The target is a Lar family restriction alleviation protein from Ruminococcus, or possibly one domain of it.

Target sequence: MKWLDNLASIKQLHKAGKCPYCGQENTDYRLLEISSGKGYGDVWCNDCKKPFHISRIEVSETDIREKQLPPELKY

Starting nanobody, numbered sequentially rather than by an antibody scheme: QVQLQESGGGLVQAGGSLRLSCAASGRTFILDTMGWFRQAPGKEREFVTAINIGDGSTNYADSVKGRFTISRDNAKNTAYLQMNSLKPEDTAVYYCAGSLIDADSREDEYHYWGQGTQVTVSS

Predicted starting complex, target first:
């Protein structure tokens, strides 16, 4: 999984980290709650337009980050 | 990084019991799920069981329900697989797996893998 370090960084540091494709730090993420303690999200690179969907993840209130997905992401 | 190391495998008579351990080290607090898979000779690796680290919920393959129990010691970052009423068809290499998400039985949802421990059940 190319986004493994990014997912770990989101969980540990609340930061998306380096893009695994281009290596640039121009990345972002969102995490949204579905139910108490459970959520989903996305992480992406703004330079490469490559995203990764994060399904079924444990979240706390401090983990939540609301953001609109950029329209040009290449899922 | 997370590293997983299994232990407790061995040779046991049918009807016997074994307890496997999976010690997690490194950034273990990022794991949402720990689980067990197994691979018998000539077969694809298959799901056995998993436990969610946060809420303690468990999921079992039908073939092991009622005989196997997964548990976790959060203080030790260790998952356990208690295997009772063992059958020759339980013979396999057992792999510990860890996931950054609330994974279920799909192998591709698991991101960290141990090297495996052999369990052999003689008739």
């Amino acid at each position: 999984m190319k986004w493994l370090d990014n997912l770990a960084s989101i969980k540990q540091l609340h930061k998306a980290g380096k893009c695994p494709y281009c290596g640039q730090e121009n990345t972002d993420y969102r995490l949204l709650e579905i139910s108490s303690g459970k959520g989903y999200g996305d992480v992406w690179c703004n330079d490469c337009k490559k995203p990764f969907h994060i399904s079924r993840i444990e979240v706390s209130e401090t983990d939540i980050r609301e953001k609109q997905l950029p329209p040009e992401l290449k899922y | 990084q997370v590293q997983l190391q299994e232990s407790g495998g061995g040779l046991v008579q049918a009807g016997g019991s074994l307890r496997l351990s999976c010690a997690a080290s490194g950034r273990t607090f990022i794991l949402d799920t720990m689980g067990w898979f197994r691979q018998a000779p000539g077969k694809e690796r298959e799901f056995v069981t998993a436990i969610n680290i946060g809420d303690g919920s468990t999921n079992y393959a039908d073939s092991v329900k009622g005989r196997f129990t997964i548990s976790r010691d959060n203080a030790k970052n260790t998952a356990y697989l208690q295997m009772n009423s063992l059958k020759p068809e339980d013979t396999a290499v057992y792999y510990c797996a860890g996931s950054l998400i609330d994974a279920d039985s799909r192998e591709d949802e698991y991101h960290y893998w141990g090297q495996g421990t052999q369990v052999t059940v003689s008739s």

All structures and outcomes described here are computed predictions about the binding interface, not measurements.

Problem: The starting nanobody has no reliable placement on the target, so its contacts are unknown. What happens with Arg27→Lys in CDR1 together with Tyr112→His in CDR3?

Solution: The pair is predicted to be harmful, and the starting design remains the running best. The variant cannot be placed reliably either, so there are no contacts to explain the result.

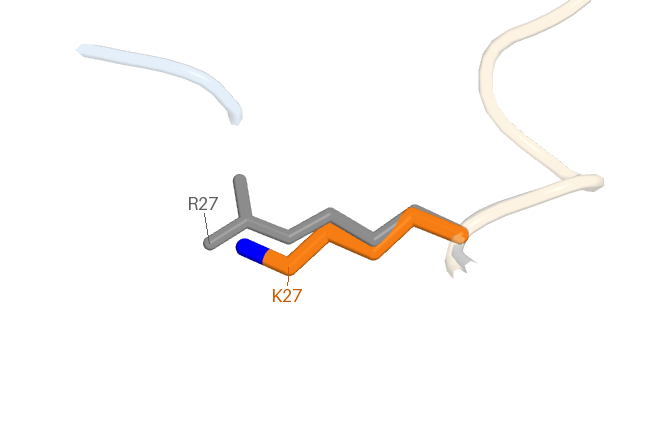
Arg27→Lys, with the old binder laid onto the new pose, the old side chain gray and the new one orange; target residues, blue in close-ups, are too distant to appear here. Here and below, any dashes link polar atoms that lie close in one sampled model; some don't hold up in repeat predictions, and the text doesn't count them.

Problem: Again from the starting design, with no contacts to go by, how does Arg27→His in CDR1 fare alongside Ile53→Thr in CDR2?

Solution: The modelled interface improves, and both mutations enter the running best. The binder now has a defined position, with His27 against Gln12 of a target helix, while Thr53 makes no consistent contact. The histidine ring may help seat CDR1, but neither mutation is tested alone, so the credit cannot be assigned.

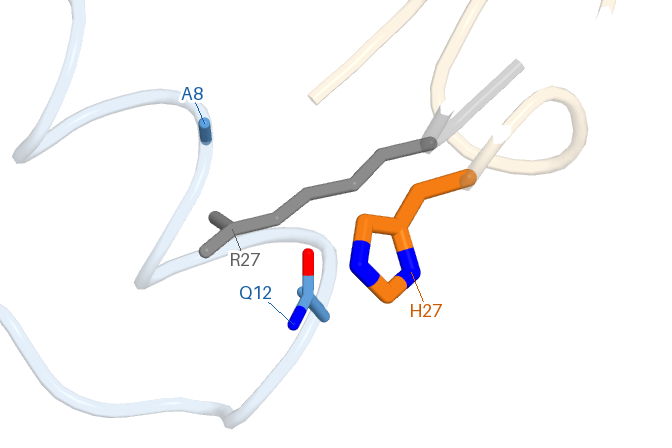
Arg27→His, shown with target residues Ala8 and Gln12.

Problem: The binder's Ile30 in CDR1 rests on Ala8, Lys11 and Gln12 of the target helix, and Ile101 in CDR3 meets Ile57 in a target loop. What follows from Ile30→Thr with Ile101→Glu?

Solution: The modelled interface deteriorates sharply, and the variant is dropped. The binder no longer has a dependable position. Both mutations put polar groups where hydrocarbon touched the target, which probably weakens the packing, though either could be mainly responsible.

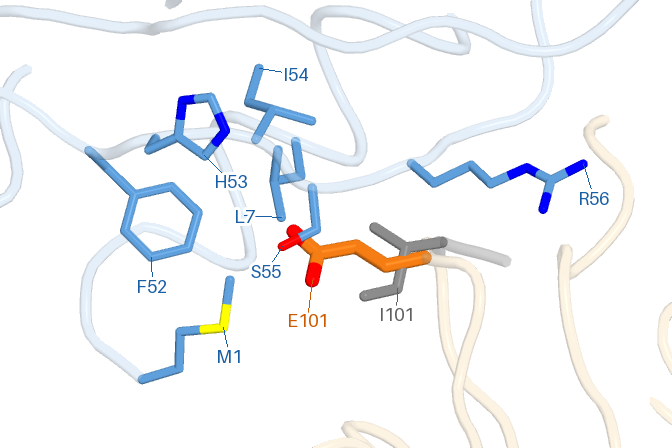
Ile101→Glu, shown with target residues Met1, Leu7 and Phe52 through Arg56.

Problem: Asp32 in CDR1 forms a salt bridge with the target's Lys11 and lies against its Glu58, hydrogen-bonding to that residue's backbone. Leu100 in CDR3 covers the target's Leu4, Leu7, Ala8 and Lys11, and its backbone hydrogen-bonds to Lys11. What do Asp32→Glu and Leu100→Pro do together?

Solution: They are predicted to be very harmful and are not kept. The binder's placement becomes uncertain. Glutamate retains the charge but may reach too far, while proline constrains the backbone and offers less hydrophobic surface. Their separate effects are unknown.

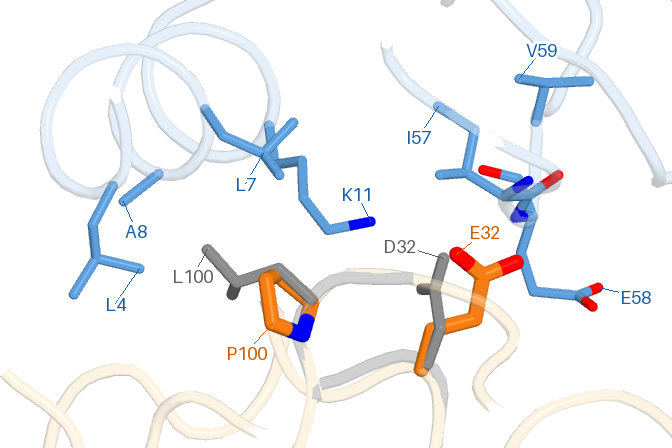
Leu100→Pro and Asp32→Glu laid onto the earlier pose, with target residues including Leu4, Leu7, Ala8, Lys11 and Glu58.

Problem: Gly54 in CDR2 has no consistent contact with the target. How does the design respond to Gly54→Trp?

Solution: A large deterioration of the modelled interface follows, so glycine stays. No trustworthy arrangement of the complex emerges. Lost contacts cannot explain this; perhaps the indole has no room, or the loop needs glycine's backbone freedom.

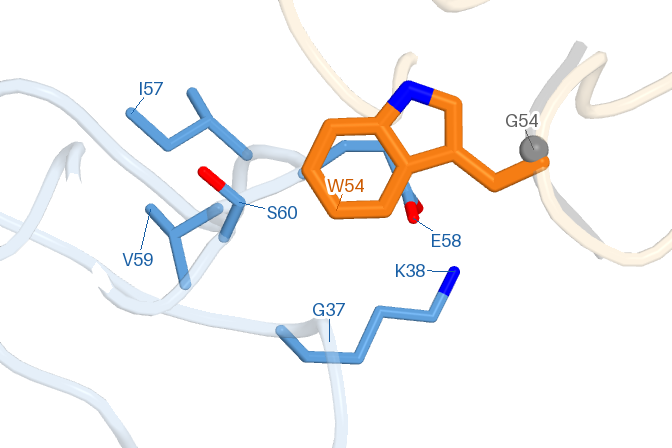
Gly54→Trp laid onto the earlier pose, with target residues Gly37, Lys38 and Ile57 through Ser60.

Problem: The binder's Ile30 touches the target's Ala8, Lys11 and Gln12. What is the effect of Ile30→Tyr alone?

Solution: This mutation is predicted to be strongly harmful, and the running best is unchanged. The variant cannot be positioned with confidence. A compact aliphatic side chain seems to suit this patch of helix better than a long aromatic one with a polar tip.

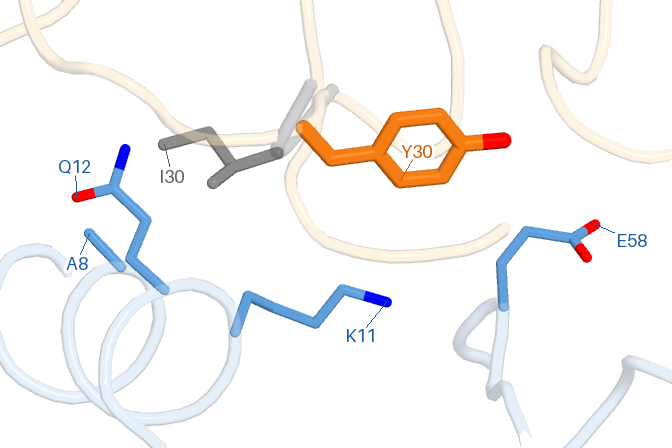
Ile30→Tyr, shown with target residues Ala8, Lys11, Gln12 and Glu58.

Problem: Asp102 in CDR3 forms a salt bridge with the target's Lys38 and lies against its Arg56, sharing a backbone-to-backbone hydrogen bond. It also sits near the like charge of the target's Glu58. What does Asp102→Gln do?

Solution: It is predicted to be harmless but no gain, so aspartate stays. Gln102 keeps the Arg56 contacts, adds a hydrogen bond from its backbone to Arg56, and touches and hydrogen-bonds to Glu58. The salt bridge disappears.

Elsewhere, the binder's Phe29 gains contact with the target's Lys11 as Ile30 loses it. The binder's His27 leaves the target's Gln12, and its Asn52 loses a hydrogen bond to Glu58. Gains and losses plausibly cancel.

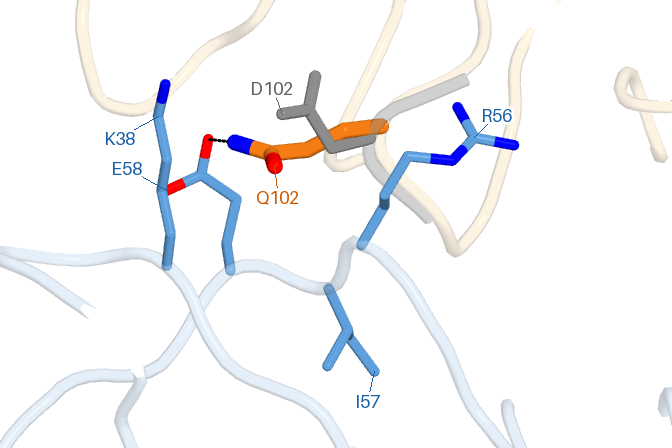
Asp102→Gln, shown with target residues Lys38, Arg56, Ile57 and Glu58.

Problem: The binder's Ile30 lies against the target's positively charged Lys11, as well as Ala8 and Gln12. How does Ile30→Glu turn out?

Solution: The modelled interface deteriorates greatly, and the mutation is discarded. With no reliable placement, there is no evidence of a new salt bridge. Taken with the tyrosine and threonine variants, this suggests that isoleucine's shape and nonpolar surface matter more here than a complementary charge.

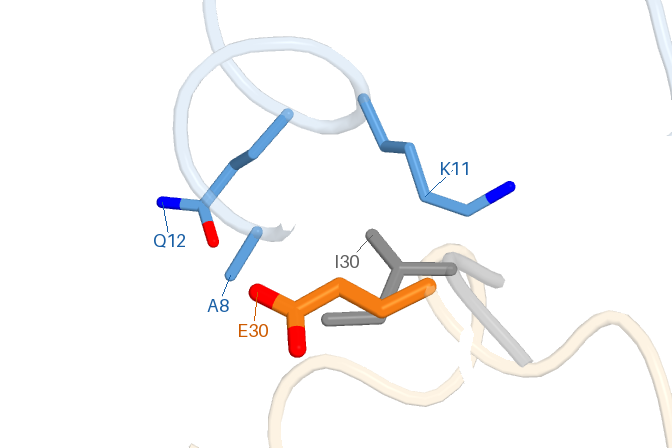
Ile30→Glu laid onto the earlier pose, with target residues Ala8, Lys11 and Gln12.

Problem: His111 in CDR3 leans on Leu4 of the target helix. What comes of His111→Tyr?

Solution: Tyrosine is predicted to be very harmful, so histidine is retained. The binder's position is no longer well defined. The larger ring may not fit beside the helix, although no dependable contacts confirm this.

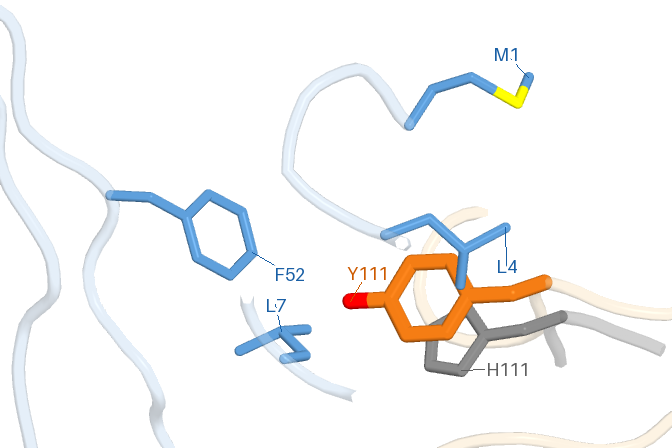
His111→Tyr, shown with target residues Met1, Leu4, Leu7 and Phe52.

Problem: The binder's Asp32 links the target's Lys11 and Glu58 backbone, while its Asp102 engages the target's Lys38 and Arg56. What if Asp32→Glu is combined with Asp102→Gly?

Solution: The modelled interface deteriorates severely, and neither mutation is carried forward. The complex has no convincing arrangement. Asp32→Glu has now appeared in two much poorer variants, which casts suspicion on its extra length. It is not isolated, however, and glycine could also loosen CDR3.

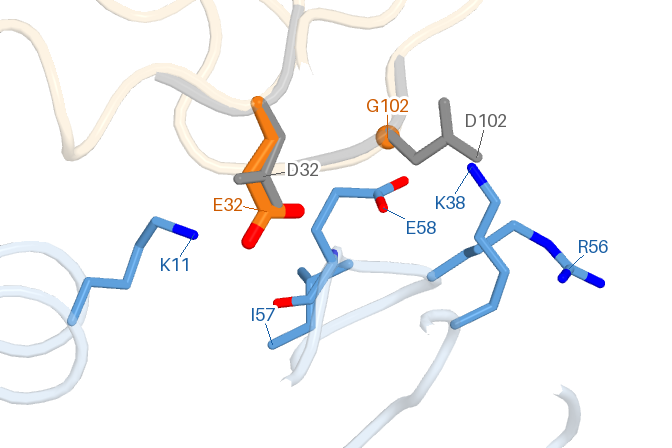
Asp32→Glu and Asp102→Gly laid onto the earlier pose, with target residues Lys11, Lys38, Arg56, Ile57 and Glu58.

Problem: Thr28 in CDR1 has no consistent contact with the target. How does the design respond to Thr28→Ala?

Solution: The mutation is predicted to be helpful and joins His27 and Thr53 in the running best. Ala28 makes no lasting contact either, so the contacts do not explain the gain. An indirect effect on the shape of CDR1 is possible.

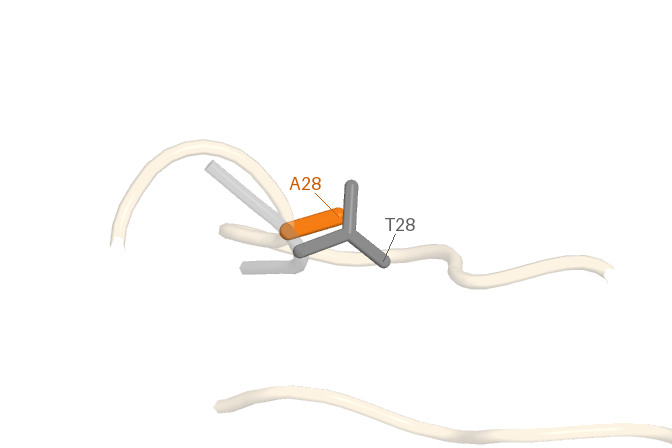
Thr28→Ala, with no target residue near enough to be drawn.

Problem: The binder's Leu100 sits among the target's Leu4, Leu7, Ala8 and Lys11, with its backbone hydrogen-bonded to Lys11. What does Leu100→Met change?

Solution: The modelled interface deteriorates, and leucine stays. Methionine touches the same residues and keeps the hydrogen bond, so the contacts alone give no reason. Its more flexible chain may fill the space less snugly.

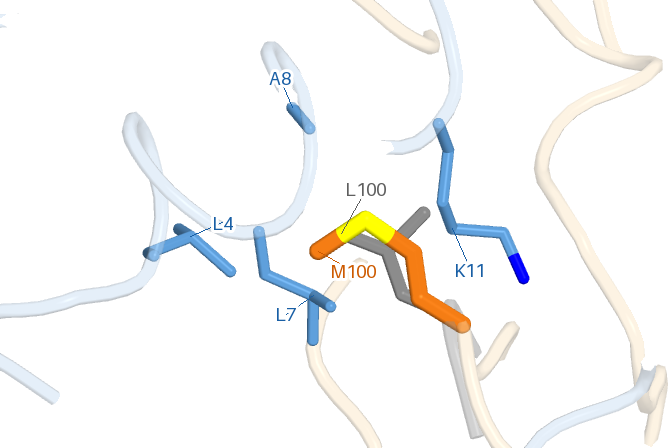
Leu100→Met, shown with target residues Leu4, Leu7, Ala8 and Lys11.

Problem: With the binder's Leu100 on that same helical patch, what happens when its isomer takes over in Leu100→Ile?

Solution: The swap is predicted to be very harmful and is rejected. Ile100 keeps all the same partners, and the binder's Tyr112 even gains contact with the target's Leu4, so lost contacts are not the explanation. Branching next to the backbone may strain the fit. Together with methionine, this suggests that leucine's exact shape matters beyond its hydrophobicity.

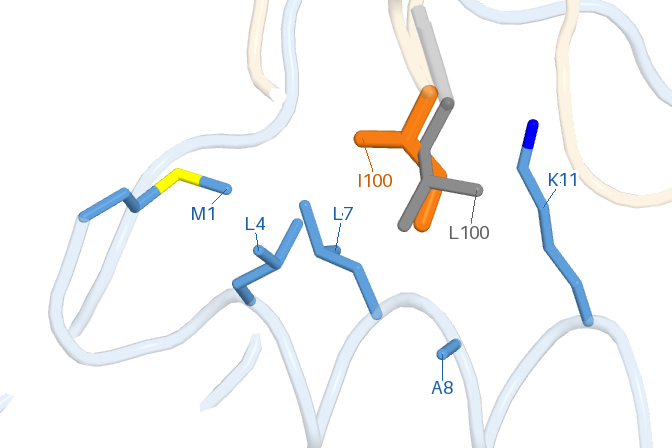
Leu100→Ile, shown with target residues Met1, Leu4, Leu7, Ala8 and Lys11.

Problem: In the current running best, Asp102 still touches the target's Arg56, shares a backbone hydrogen bond with it and lies near the target's Glu58, but shows no salt bridge to Lys38. What does Asp102→Leu do?

Solution: The modelled interface improves, and Leu102 becomes part of the running best. It nestles against the target's Lys38, Arg56, Ile57 and Glu58, keeps the backbone pairing and adds a hydrogen bond from its backbone to Arg56. In CDR2, the Gly54 backbone gains a hydrogen bond to Glu58 as Asn52 loses its own.

Leucine probably suits the hydrocarbon stretches of these long, charged target side chains. Removing the repulsion from Glu58 may contribute, but glutamine also removes it without a net gain, albeit in an earlier design.

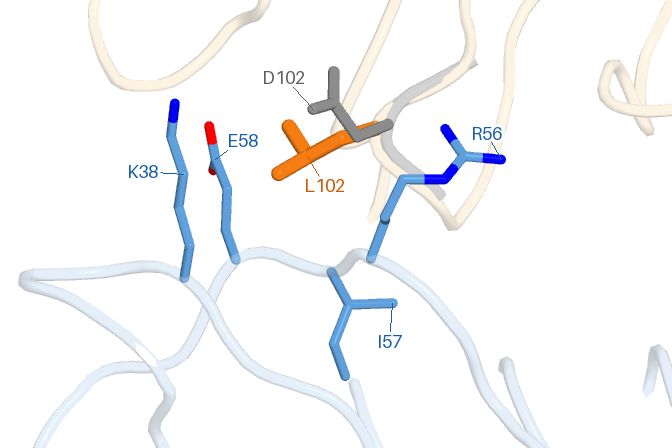
Asp102→Leu, shown with target residues Lys38, Arg56, Ile57 and Glu58.

Problem: Asp104 in CDR3 only grazes the target's Arg56. What is the effect of Asp104→Thr?

Solution: The modelled interface is essentially unchanged, and the running best keeps aspartate. Threonine makes similarly faint contact with Arg56, so this position probably contributes little with either side chain.

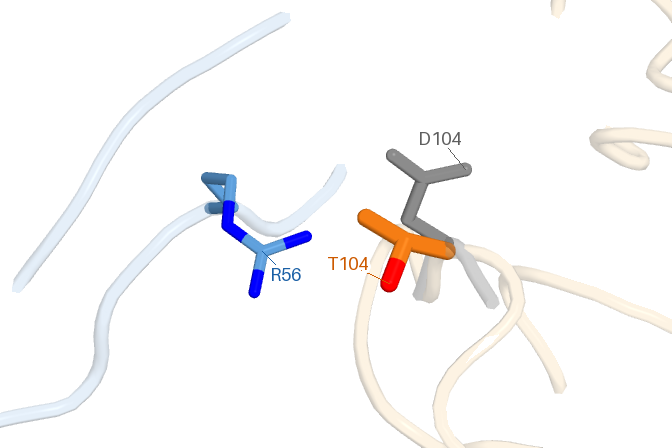
Asp104→Thr, shown with target residue Arg56.

Problem: The binder's Asp32 pairs with the target's Lys11 and hydrogen-bonds to the Glu58 backbone, while lying close to that glutamate's negative charge. How does Asp32→Tyr fare?

Solution: It is predicted to be highly harmful and is not adopted. The binder loses its reliable placement. Tyrosine removes the like charge but cannot form the salt bridge, and it adds bulk. Along with the glutamate variants, this points to a need for a short acidic side chain.

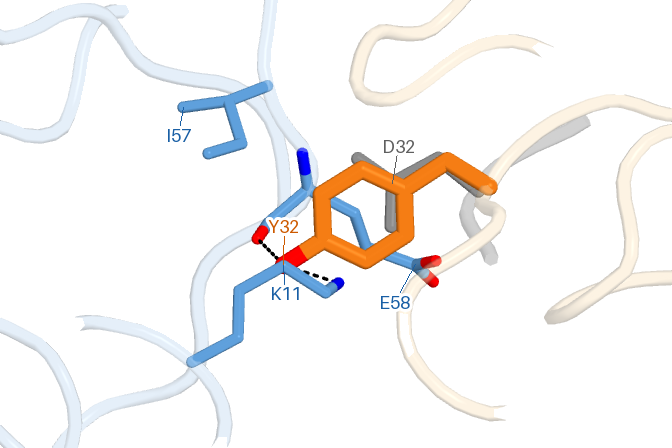
Asp32→Tyr, shown with target residues Lys11, Ile57 and Glu58.

Problem: The binder's Ile101 rests against the target's Ile57. What follows from Ile101→Phe?

Solution: The modelled interface deteriorates, so isoleucine stays. Phe101 leaves Ile57 for the target's Met1, Leu7, Phe52 and Ile54, and the binder's Glu109 loses its salt bridge to the target's Arg56. Reaching this other hydrophobic patch may shift CDR3 at a cost that the new packing does not repay.

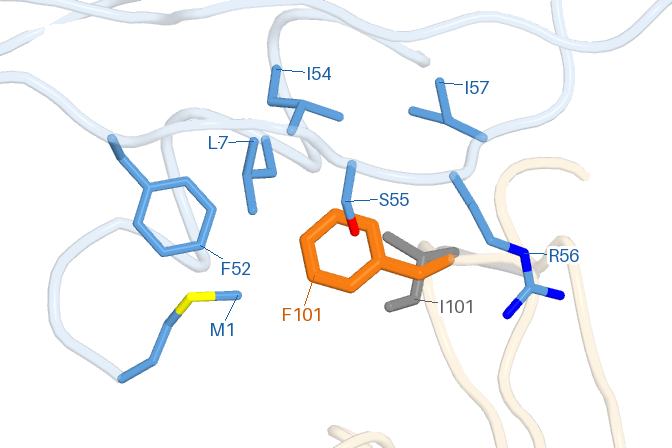
Ile101→Phe, shown with target residues including Met1, Leu7, Phe52, Ile54, Arg56 and Ile57.

The best design overall carries Arg27→His, Thr28→Ala, Ile53→Thr and Asp102→Leu. Its modelled interface improves greatly on the start and is predicted with confidence.

Final sequence: QVQLQESGGGLVQAGGSLRLSCAASGHAFILDTMGWFRQAPGKEREFVTAINTGDGSTNYADSVKGRFTISRDNAKNTAYLQMNSLKPEDTAVYYCAGSLILADSREDEYHYWGQGTQVTVSS

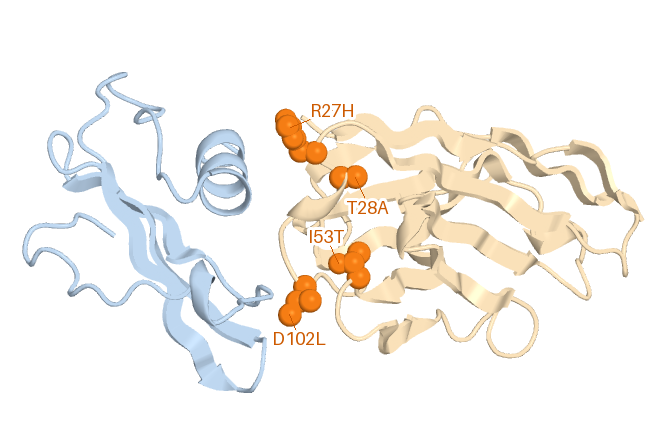
The whole final complex, with the target pale blue, the binder pale orange and the side chains that differ from the start as orange spheres.

The predictions favor a binder that holds both the target helix from Leu4 to Gln12 and the target loop from Arg56 to Glu58. On the helix, they favor closely fitted aliphatic side chains, the binder's Ile30 and Leu100. These are flanked by its His27 and Phe29 on the target's Gln12, and its His111 on the target's Met1 and Leu4. A short acid at binder position 32 joins the two regions through the target's Lys11 and Glu58 backbone.

Along the target loop, the predictions favor the binder's nonpolar Ile101 and Leu102, with the backbone of position 102 hydrogen-bonded to Arg56. Salt bridges from the binder's Asp55 to the target's Lys38, and from its Glu109 to the target's Arg56, complete this side. Alanine is preferred to threonine at binder position 28, for no reason visible in the contacts.

The predictions disfavor aromatic replacements at binder positions 30, 32, 54, 101 and 111, an acid at position 30, and even close relatives of leucine at position 100. Thr30, Glu32, Pro100, Glu101 and Gly102 are also suspect, though they appear only in paired mutations. At the core of this interface, side-chain shape appears to matter as much as chemical class.